We start with a nanobody of 119 residues, modelled against a helix-turn-helix DNA binding domain protein. All three of its CDR loops meet the target, and part of its framework lies against the target's C-terminal stretch. The structures and binding effects we discuss all come from computation, and none has been measured.

Here is the target: MSLMTTDQRVAANVRAELARRRINRQALARAMGIGPMAISRRMSGQVSFSIAELYRVAEILKVDISALIAIDQAVAS

And here is the starting nanobody: QVQLQESGGGLVQAGGSLRLSCAASGSTFSIFLYGWYRQAPGKEREFVAAISLGGRTKYRDSVKGRFTISRDNAKNTVYLQMNSLKPEDTAVYYCAAVEYSGGRLYRYWGQGTQVTVSS

Numbering runs sequentially along each chain, with no antibody scheme. In CDR1, Phe32 rests on the target's Ile65, Ile69 and Ala74, and Leu33 on its Ile71. In CDR2, Ser52 and Arg56 meet the target's Asp64, while Lys58 pairs with its Asp72. In CDR3, Tyr100 sits on a largely hydrophobic patch, and Val98, Leu105 and Arg107 reach the end of the target chain, where framework residues Tyr37 and Phe47 contact the target's Val75. This design is our first lead, and each mutant is made from, and compared with, whichever lead is current.

Our first mutant changes arginine 107 to asparagine, and predicted affinity is far lower. In CDR3, the arginine hydrogen bonds to the backbone of the target's Gln73 and Ala74 and lies against its Ser77. With asparagine, the nanobody cannot be placed reliably on the target. A short, neutral amide probably cannot reach the carbonyls available to a long arginine. We keep the starting design.

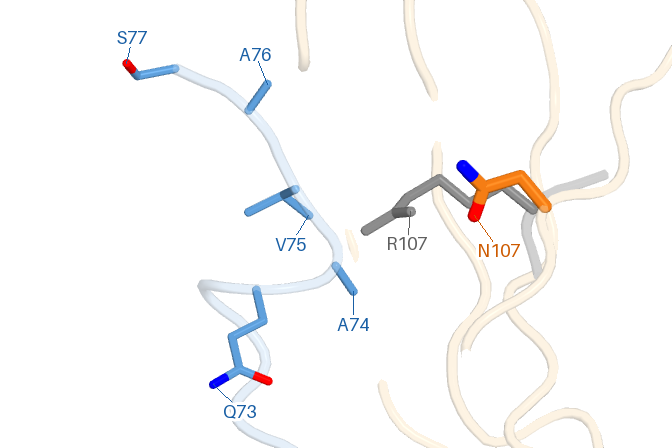
Arginine 107 to asparagine, with the old side chain in gray, the new one in orange and target residues Gln73 through Ser77 in blue. Only one of the repeated predictions is pictured each time, with dashes for its possible hydrogen bonds; a bond that most other predictions lack is treated as absent in the text.

Arginine 56 to valine, in CDR2, is expected to enhance affinity. The arginine leans on the target's Asp64 without forming a salt bridge. Valine keeps that contact, and the binder's Lys58 now also packs against its partner, Asp72. A compact side chain may do the same job with less flexibility to lose on binding. This mutant becomes the current lead.

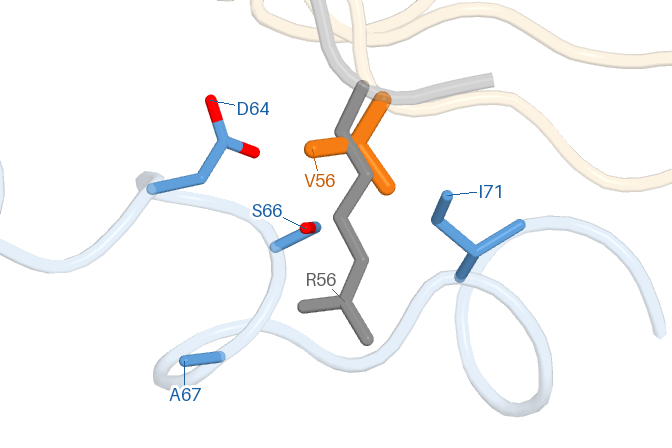
Arginine 56 to valine, beside the target's Asp64, Ser66, Ala67 and Ile71.

Next we combine leucine 33 to isoleucine with glycine 102 to arginine, and the pair is expected to hurt. In CDR1, Ile33 keeps the contact with the target's Ile71 and adds Ala74, while position 102 in CDR3 only grazes the target's Ser48 either way. New hydrogen bonds link the binder's Gly54 backbone to the target's Asp64, and its Tyr100 to the target's Phe49 backbone, but its Leu105 loses the target's Thr6. With those gains, the contacts do not readily explain the result. Neither substitution is kept.

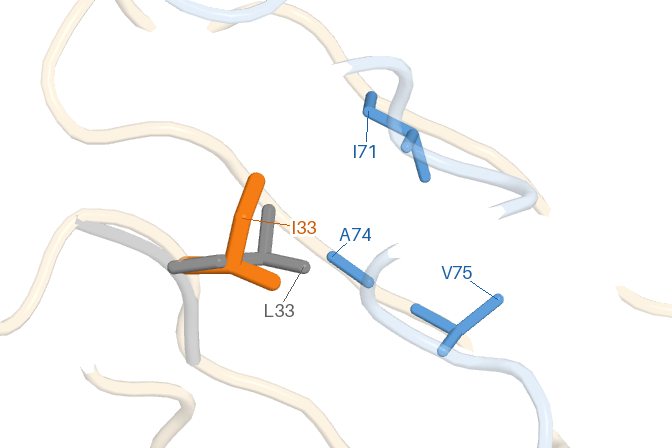
Leucine 33 to isoleucine, with the target's Ile71, Ala74 and Val75.

Changing valine 56 back to arginine, along with leucine 105 to arginine, is expected to reduce affinity sharply. In the current lead, Val56 touches the target's Asp64, and Leu105 lies against its Thr6 and Gln73. The mutant has no dependable binding arrangement. It undoes a favorable substitution and puts a charge where leucine provides nonpolar packing, so both changes may contribute. The lead stands.

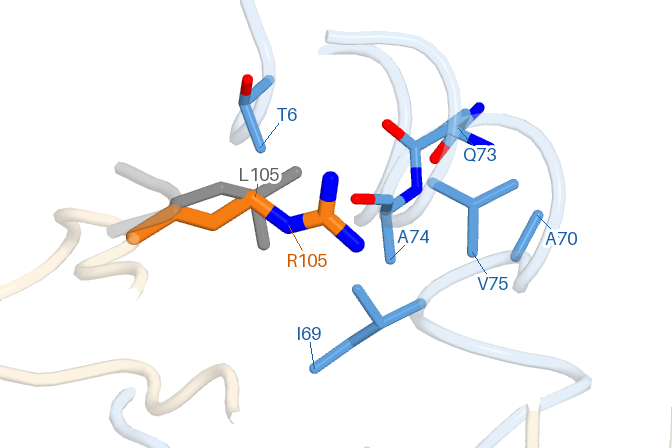
Leucine 105 to arginine, laid onto the earlier design's pose near the target's Thr6, Ile69, Gln73 and Ala74.

With tyrosine 100 to valine and arginine 107 to leucine, both in CDR3, predicted affinity is much lower. The tyrosine spans the target's Thr6, Val10, Ile51, Leu54 and Ile69, and in this lead the arginine hydrogen bonds to the backbone of the target's Ala74 and Ser77. The mutant's placement is too uncertain to give new contacts. Valine would presumably cover less of the patch, and a leucine side chain cannot donate hydrogen bonds. We set both aside.

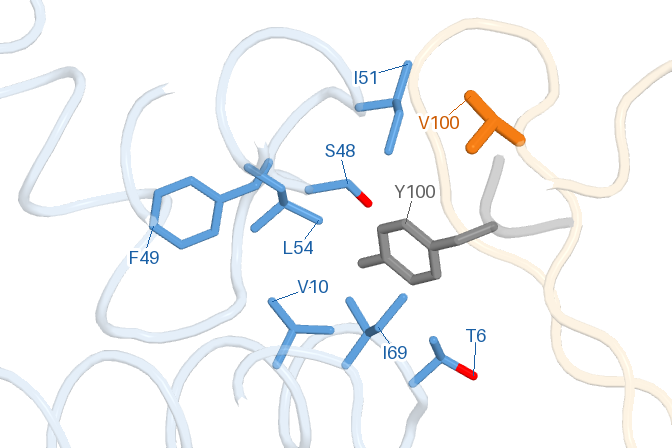
Tyrosine 100 to valine, among the target's Thr6, Val10, Ile51, Leu54 and Ile69.

Phenylalanine 32 to leucine, alone, is expected to hurt badly. The CDR1 ring lies on the target's Ile65, Ile69 and Ala74, and without it no convincing complex emerges. Leucine is hydrophobic too, so I infer that this surface calls for the size or flat face of an aromatic ring. The current lead is unchanged.

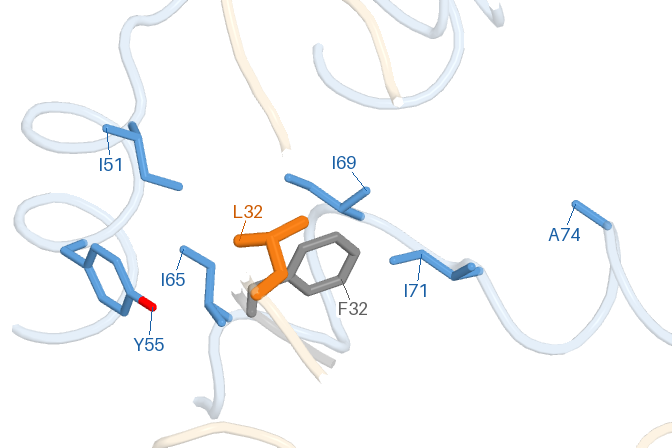
Phenylalanine 32 to leucine, facing the target's Ile65, Ile69, Ile71 and Ala74.

One position earlier, isoleucine 31 to valine leaves predicted affinity about the same. Either side chain only brushes the target's Tyr55, so trimming one carbon plausibly matters little. Elsewhere, the binder's Lys58 loses its packing against the target's Asp72. We stay with the current lead.

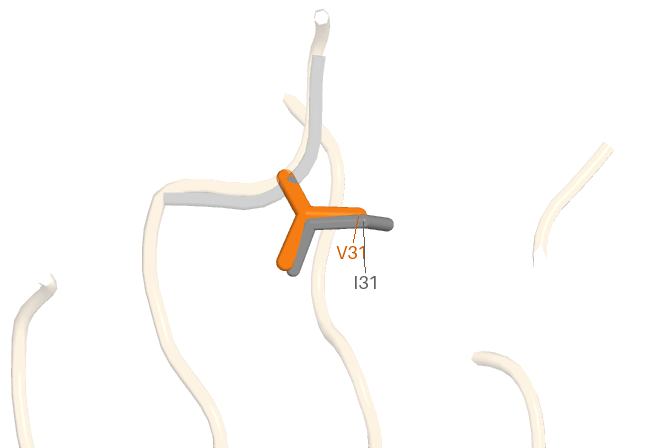
Isoleucine 31 to valine, with no target residue close enough to be drawn.

Now take phenylalanine 32 to tryptophan together with leucine 53 to isoleucine, a pair that is expected to help. Tryptophan keeps the target's Ile65, Ile69 and Ala74 and extends to its Ser66 and Ile71. In CDR2, Ile53 settles against the target's Tyr55, which leucine hardly reaches. The binder's Leu105 also picks up the target's Ala74, while Lys58 gives up its packing on Asp72. A broader ring seems to suit this hydrophobic surface, consistent with the leucine result at position 32, though we cannot divide the credit. Both substitutions enter the new lead.

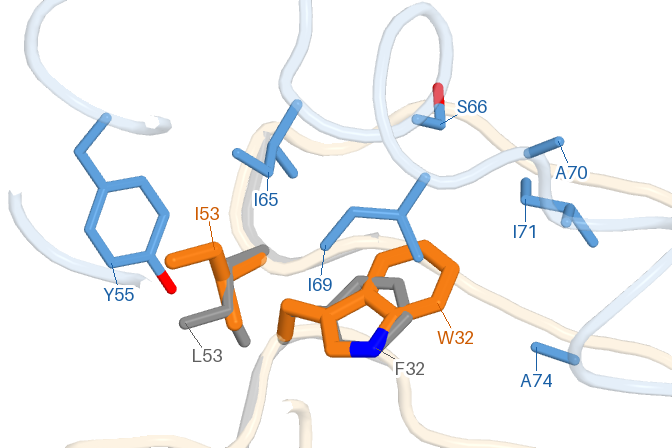
Phenylalanine 32 to tryptophan and leucine 53 to isoleucine, with the target's Tyr55, Ile65, Ser66, Ile69, Ile71 and Ala74.

Isoleucine 31 to arginine is expected to reduce affinity greatly. Isoleucine makes only glancing contact with the target's Tyr55, and arginine finds no stable partner. So small a loss does not explain so large an effect. Perhaps a long, charged side chain disturbs the loop that presents the neighboring Trp32. We discard this mutant.

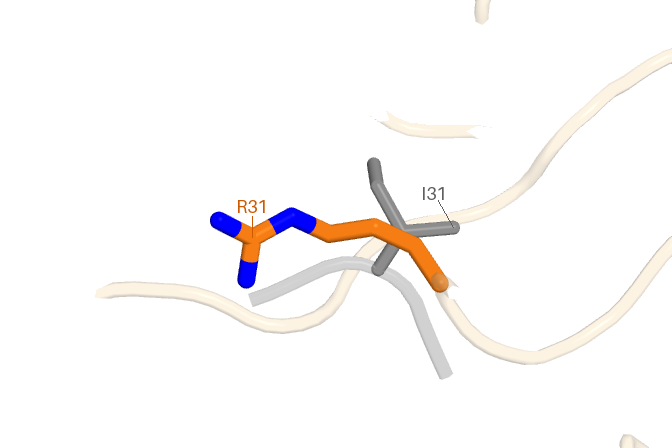
Isoleucine 31 to arginine, with no target residue within drawing range.

In CDR2, serine 52 to tyrosine plus lysine 58 to tyrosine gives far lower predicted affinity. The serine hydrogen bonds to the target's Asp64, while the lysine lies along its Ile71 and forms a salt bridge with its Asp72. The double mutant cannot be positioned with confidence. Bulky rings may crowd this acidic region, and the charge pairing is necessarily gone. The current lead stays.

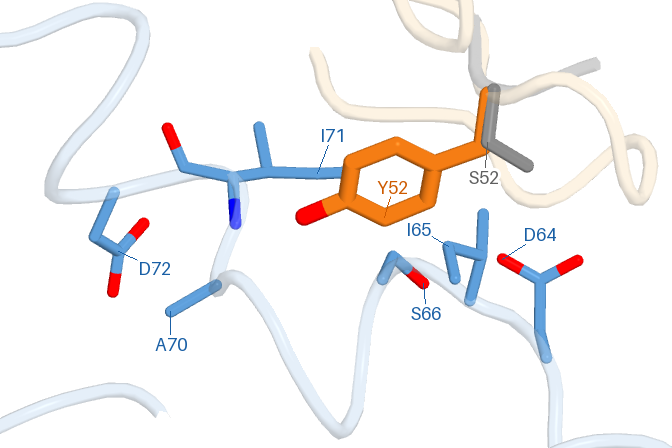
Serine 52 to tyrosine, laid onto the earlier design's pose beside the target's Asp64, Ser66, Ile71 and Asp72.

Back in CDR1, serine 30 to tryptophan with tryptophan 32 to leucine is expected to hurt a great deal. Ser30 just skims the target's Ile51, whereas Trp32 covers its Ile65, Ser66, Ile69, Ile71 and Ala74. No trustworthy bound structure results. Leucine at 32 is the natural suspect, given how it fares alone, and a ring at position 30 evidently does not compensate. Neither is carried forward.

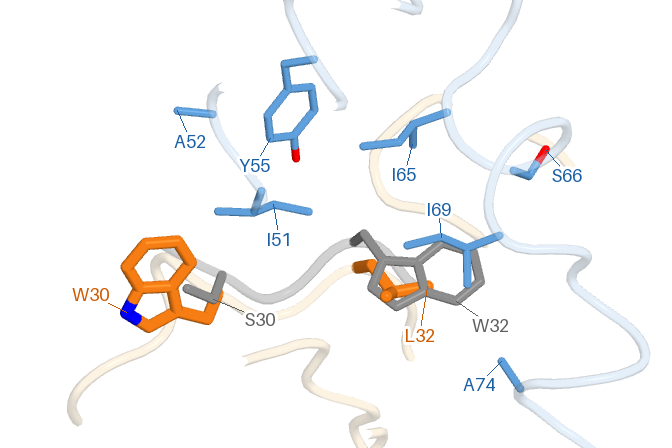
Serine 30 to tryptophan and tryptophan 32 to leucine, near the target's Ile51, Tyr55, Ile65, Ile69 and Ala74.

When we change serine 52 to glycine and tyrosine 100 to isoleucine, predicted affinity is much lower. Glycine lacks the hydroxyl that bonds to the target's Asp64, and isoleucine replaces the ring lying across the patch around the target's Val10, Ile51 and Leu54. The resulting complex is too uncertain to read. Hydrophobicity alone may be insufficient at position 100, but the glycine could also be responsible. We retain the lead.

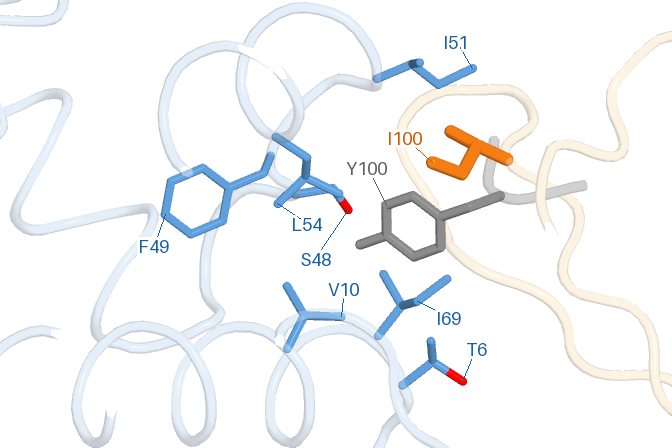
Tyrosine 100 to isoleucine, with the target's Thr6, Val10, Ile51, Leu54 and Ile69.

Glycine 103 to valine and leucine 105 to phenylalanine, together in CDR3, are expected to reduce affinity steeply. The glycine sits at the fringe of the target's Thr6, Asp7 and Ser48, and the leucine contacts its Thr6, Gln73 and Ala74. The mutant finds no well-defined position on the target. Both substitutions add bulk, and valine restricts the backbone, so the loop may no longer fit. We keep neither.

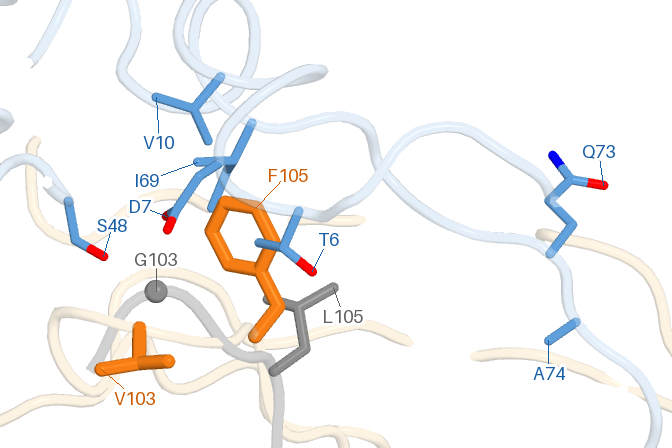
Glycine 103 to valine and leucine 105 to phenylalanine, near the target's Thr6, Asp7, Ser48, Gln73 and Ala74.

Pairing serine 52 to tyrosine with glycine 103 to histidine is expected to hurt severely. The serine's hydrogen bond to the target's Asp64 is given up, and a ring replaces the glycine that skirts its Thr6, Asp7 and Ser48. We get no reliable new contacts. Both sites may need small residues, although neither is tested alone. The current lead holds.

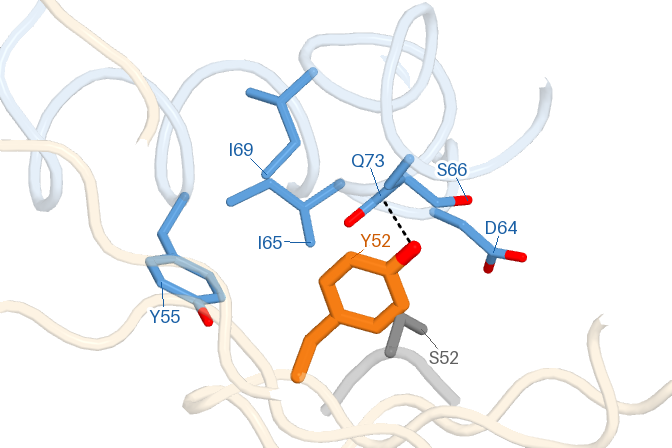
Serine 52 to tyrosine, with the target's Tyr55, Asp64, Ile65 and Ser66.

For isoleucine 31 to valine combined with tyrosine 34 to methionine, both in CDR1, predicted affinity is higher. Position 31 still only brushes the target's Tyr55, and position 34 has no lasting target contact before or after. The gains appear elsewhere: the binder's Ser30 packs against the target's Ile51, and its Gly103 forms a backbone-to-backbone hydrogen bond with the target's Asp7. That suggests an indirect adjustment of the loops. Valine alone is neutral in an earlier lead, which hints at the methionine or the combination, without settling it. This mutant becomes the current lead.

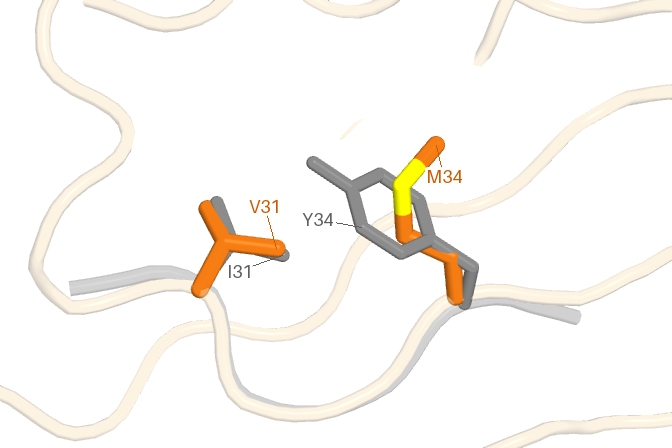
Isoleucine 31 to valine and tyrosine 34 to methionine, with no target residue near enough to be drawn.

Tyrosine 100 to tryptophan is expected to reduce affinity by a wide margin. Tyrosine fits among the target's Thr6, Val10, Ile51, Leu54 and Ile69, and with tryptophan the binding geometry becomes uncertain. The larger double ring may be the wrong shape for this site, so being aromatic is apparently not enough. Tyrosine stays.

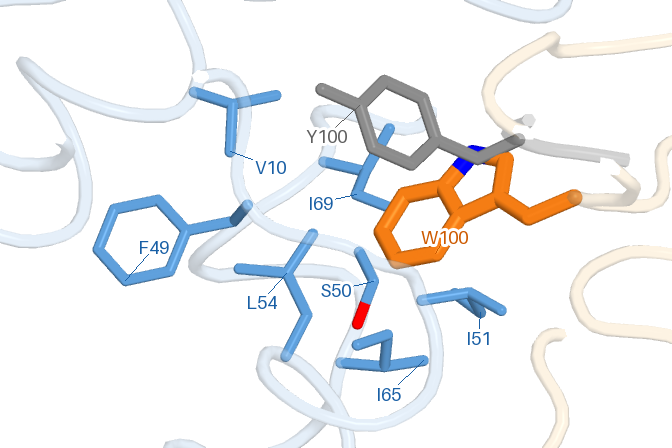
Tyrosine 100 to tryptophan, laid onto the earlier design's pose among the target's Val10, Phe49, Ile51, Leu54 and Ile69.

Leucine 33 to glutamate makes predicted affinity far lower. This CDR1 leucine rests on the target's Ile71, and the mutant yields no credible docking arrangement. A carboxylate would probably be a poor partner for that isoleucine, and it might also be repelled by the target's nearby Asp72. We keep the leucine.

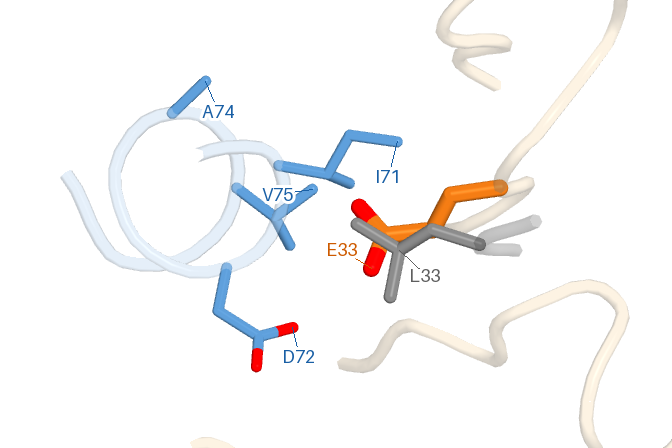
Leucine 33 to glutamate, beside the target's Ile71, Asp72, Ala74 and Val75.

The best design overall therefore carries isoleucine 31 to valine, phenylalanine 32 to tryptophan, tyrosine 34 to methionine, leucine 53 to isoleucine and arginine 56 to valine. Its predicted affinity is far higher than that of the starting design, and its interface is modelled with confidence.

Here is its sequence: QVQLQESGGGLVQAGGSLRLSCAASGSTFSVWLMGWYRQAPGKEREFVAAISIGGVTKYRDSVKGRFTISRDNAKNTVYLQMNSLKPEDTAVYYCAAVEYSGGRLYRYWGQGTQVTVSS

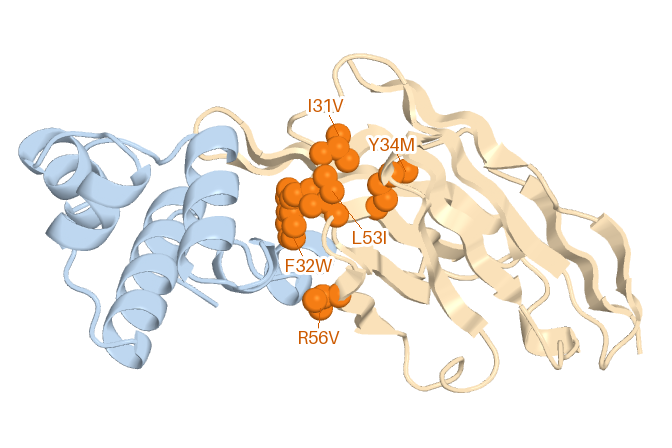
The whole final complex, with the target in pale blue, the binder in pale orange and the side chains that differ from the start as orange spheres.

So what does this target want from a binder? The predictions favor aromatic rings matched to its hydrophobic surfaces: tryptophan at binder position 32, over the target's Ile65, Ile69 and Ile71, and tyrosine at 100, against its Val10, Ile51 and Leu54. Around them, the favored binder uses nonpolar packing from Phe29, Leu33, Phe47, Val56, Val98 and Leu105. Its polar contacts include Ser52 and Lys58, facing the target's Asp64 and Asp72, and Tyr37 and Arg107, which bond to the target's C-terminal backbone.

The predictions argue against leucine at 32, tryptophan at 100, asparagine at 107, arginine at 31 and glutamate at 33. With less certainty, because the evidence comes from paired substitutions, they also favor keeping a small serine at 52 and glycine at 103, avoiding smaller aliphatic residues at 100, and adding neither charge nor bulk at 105.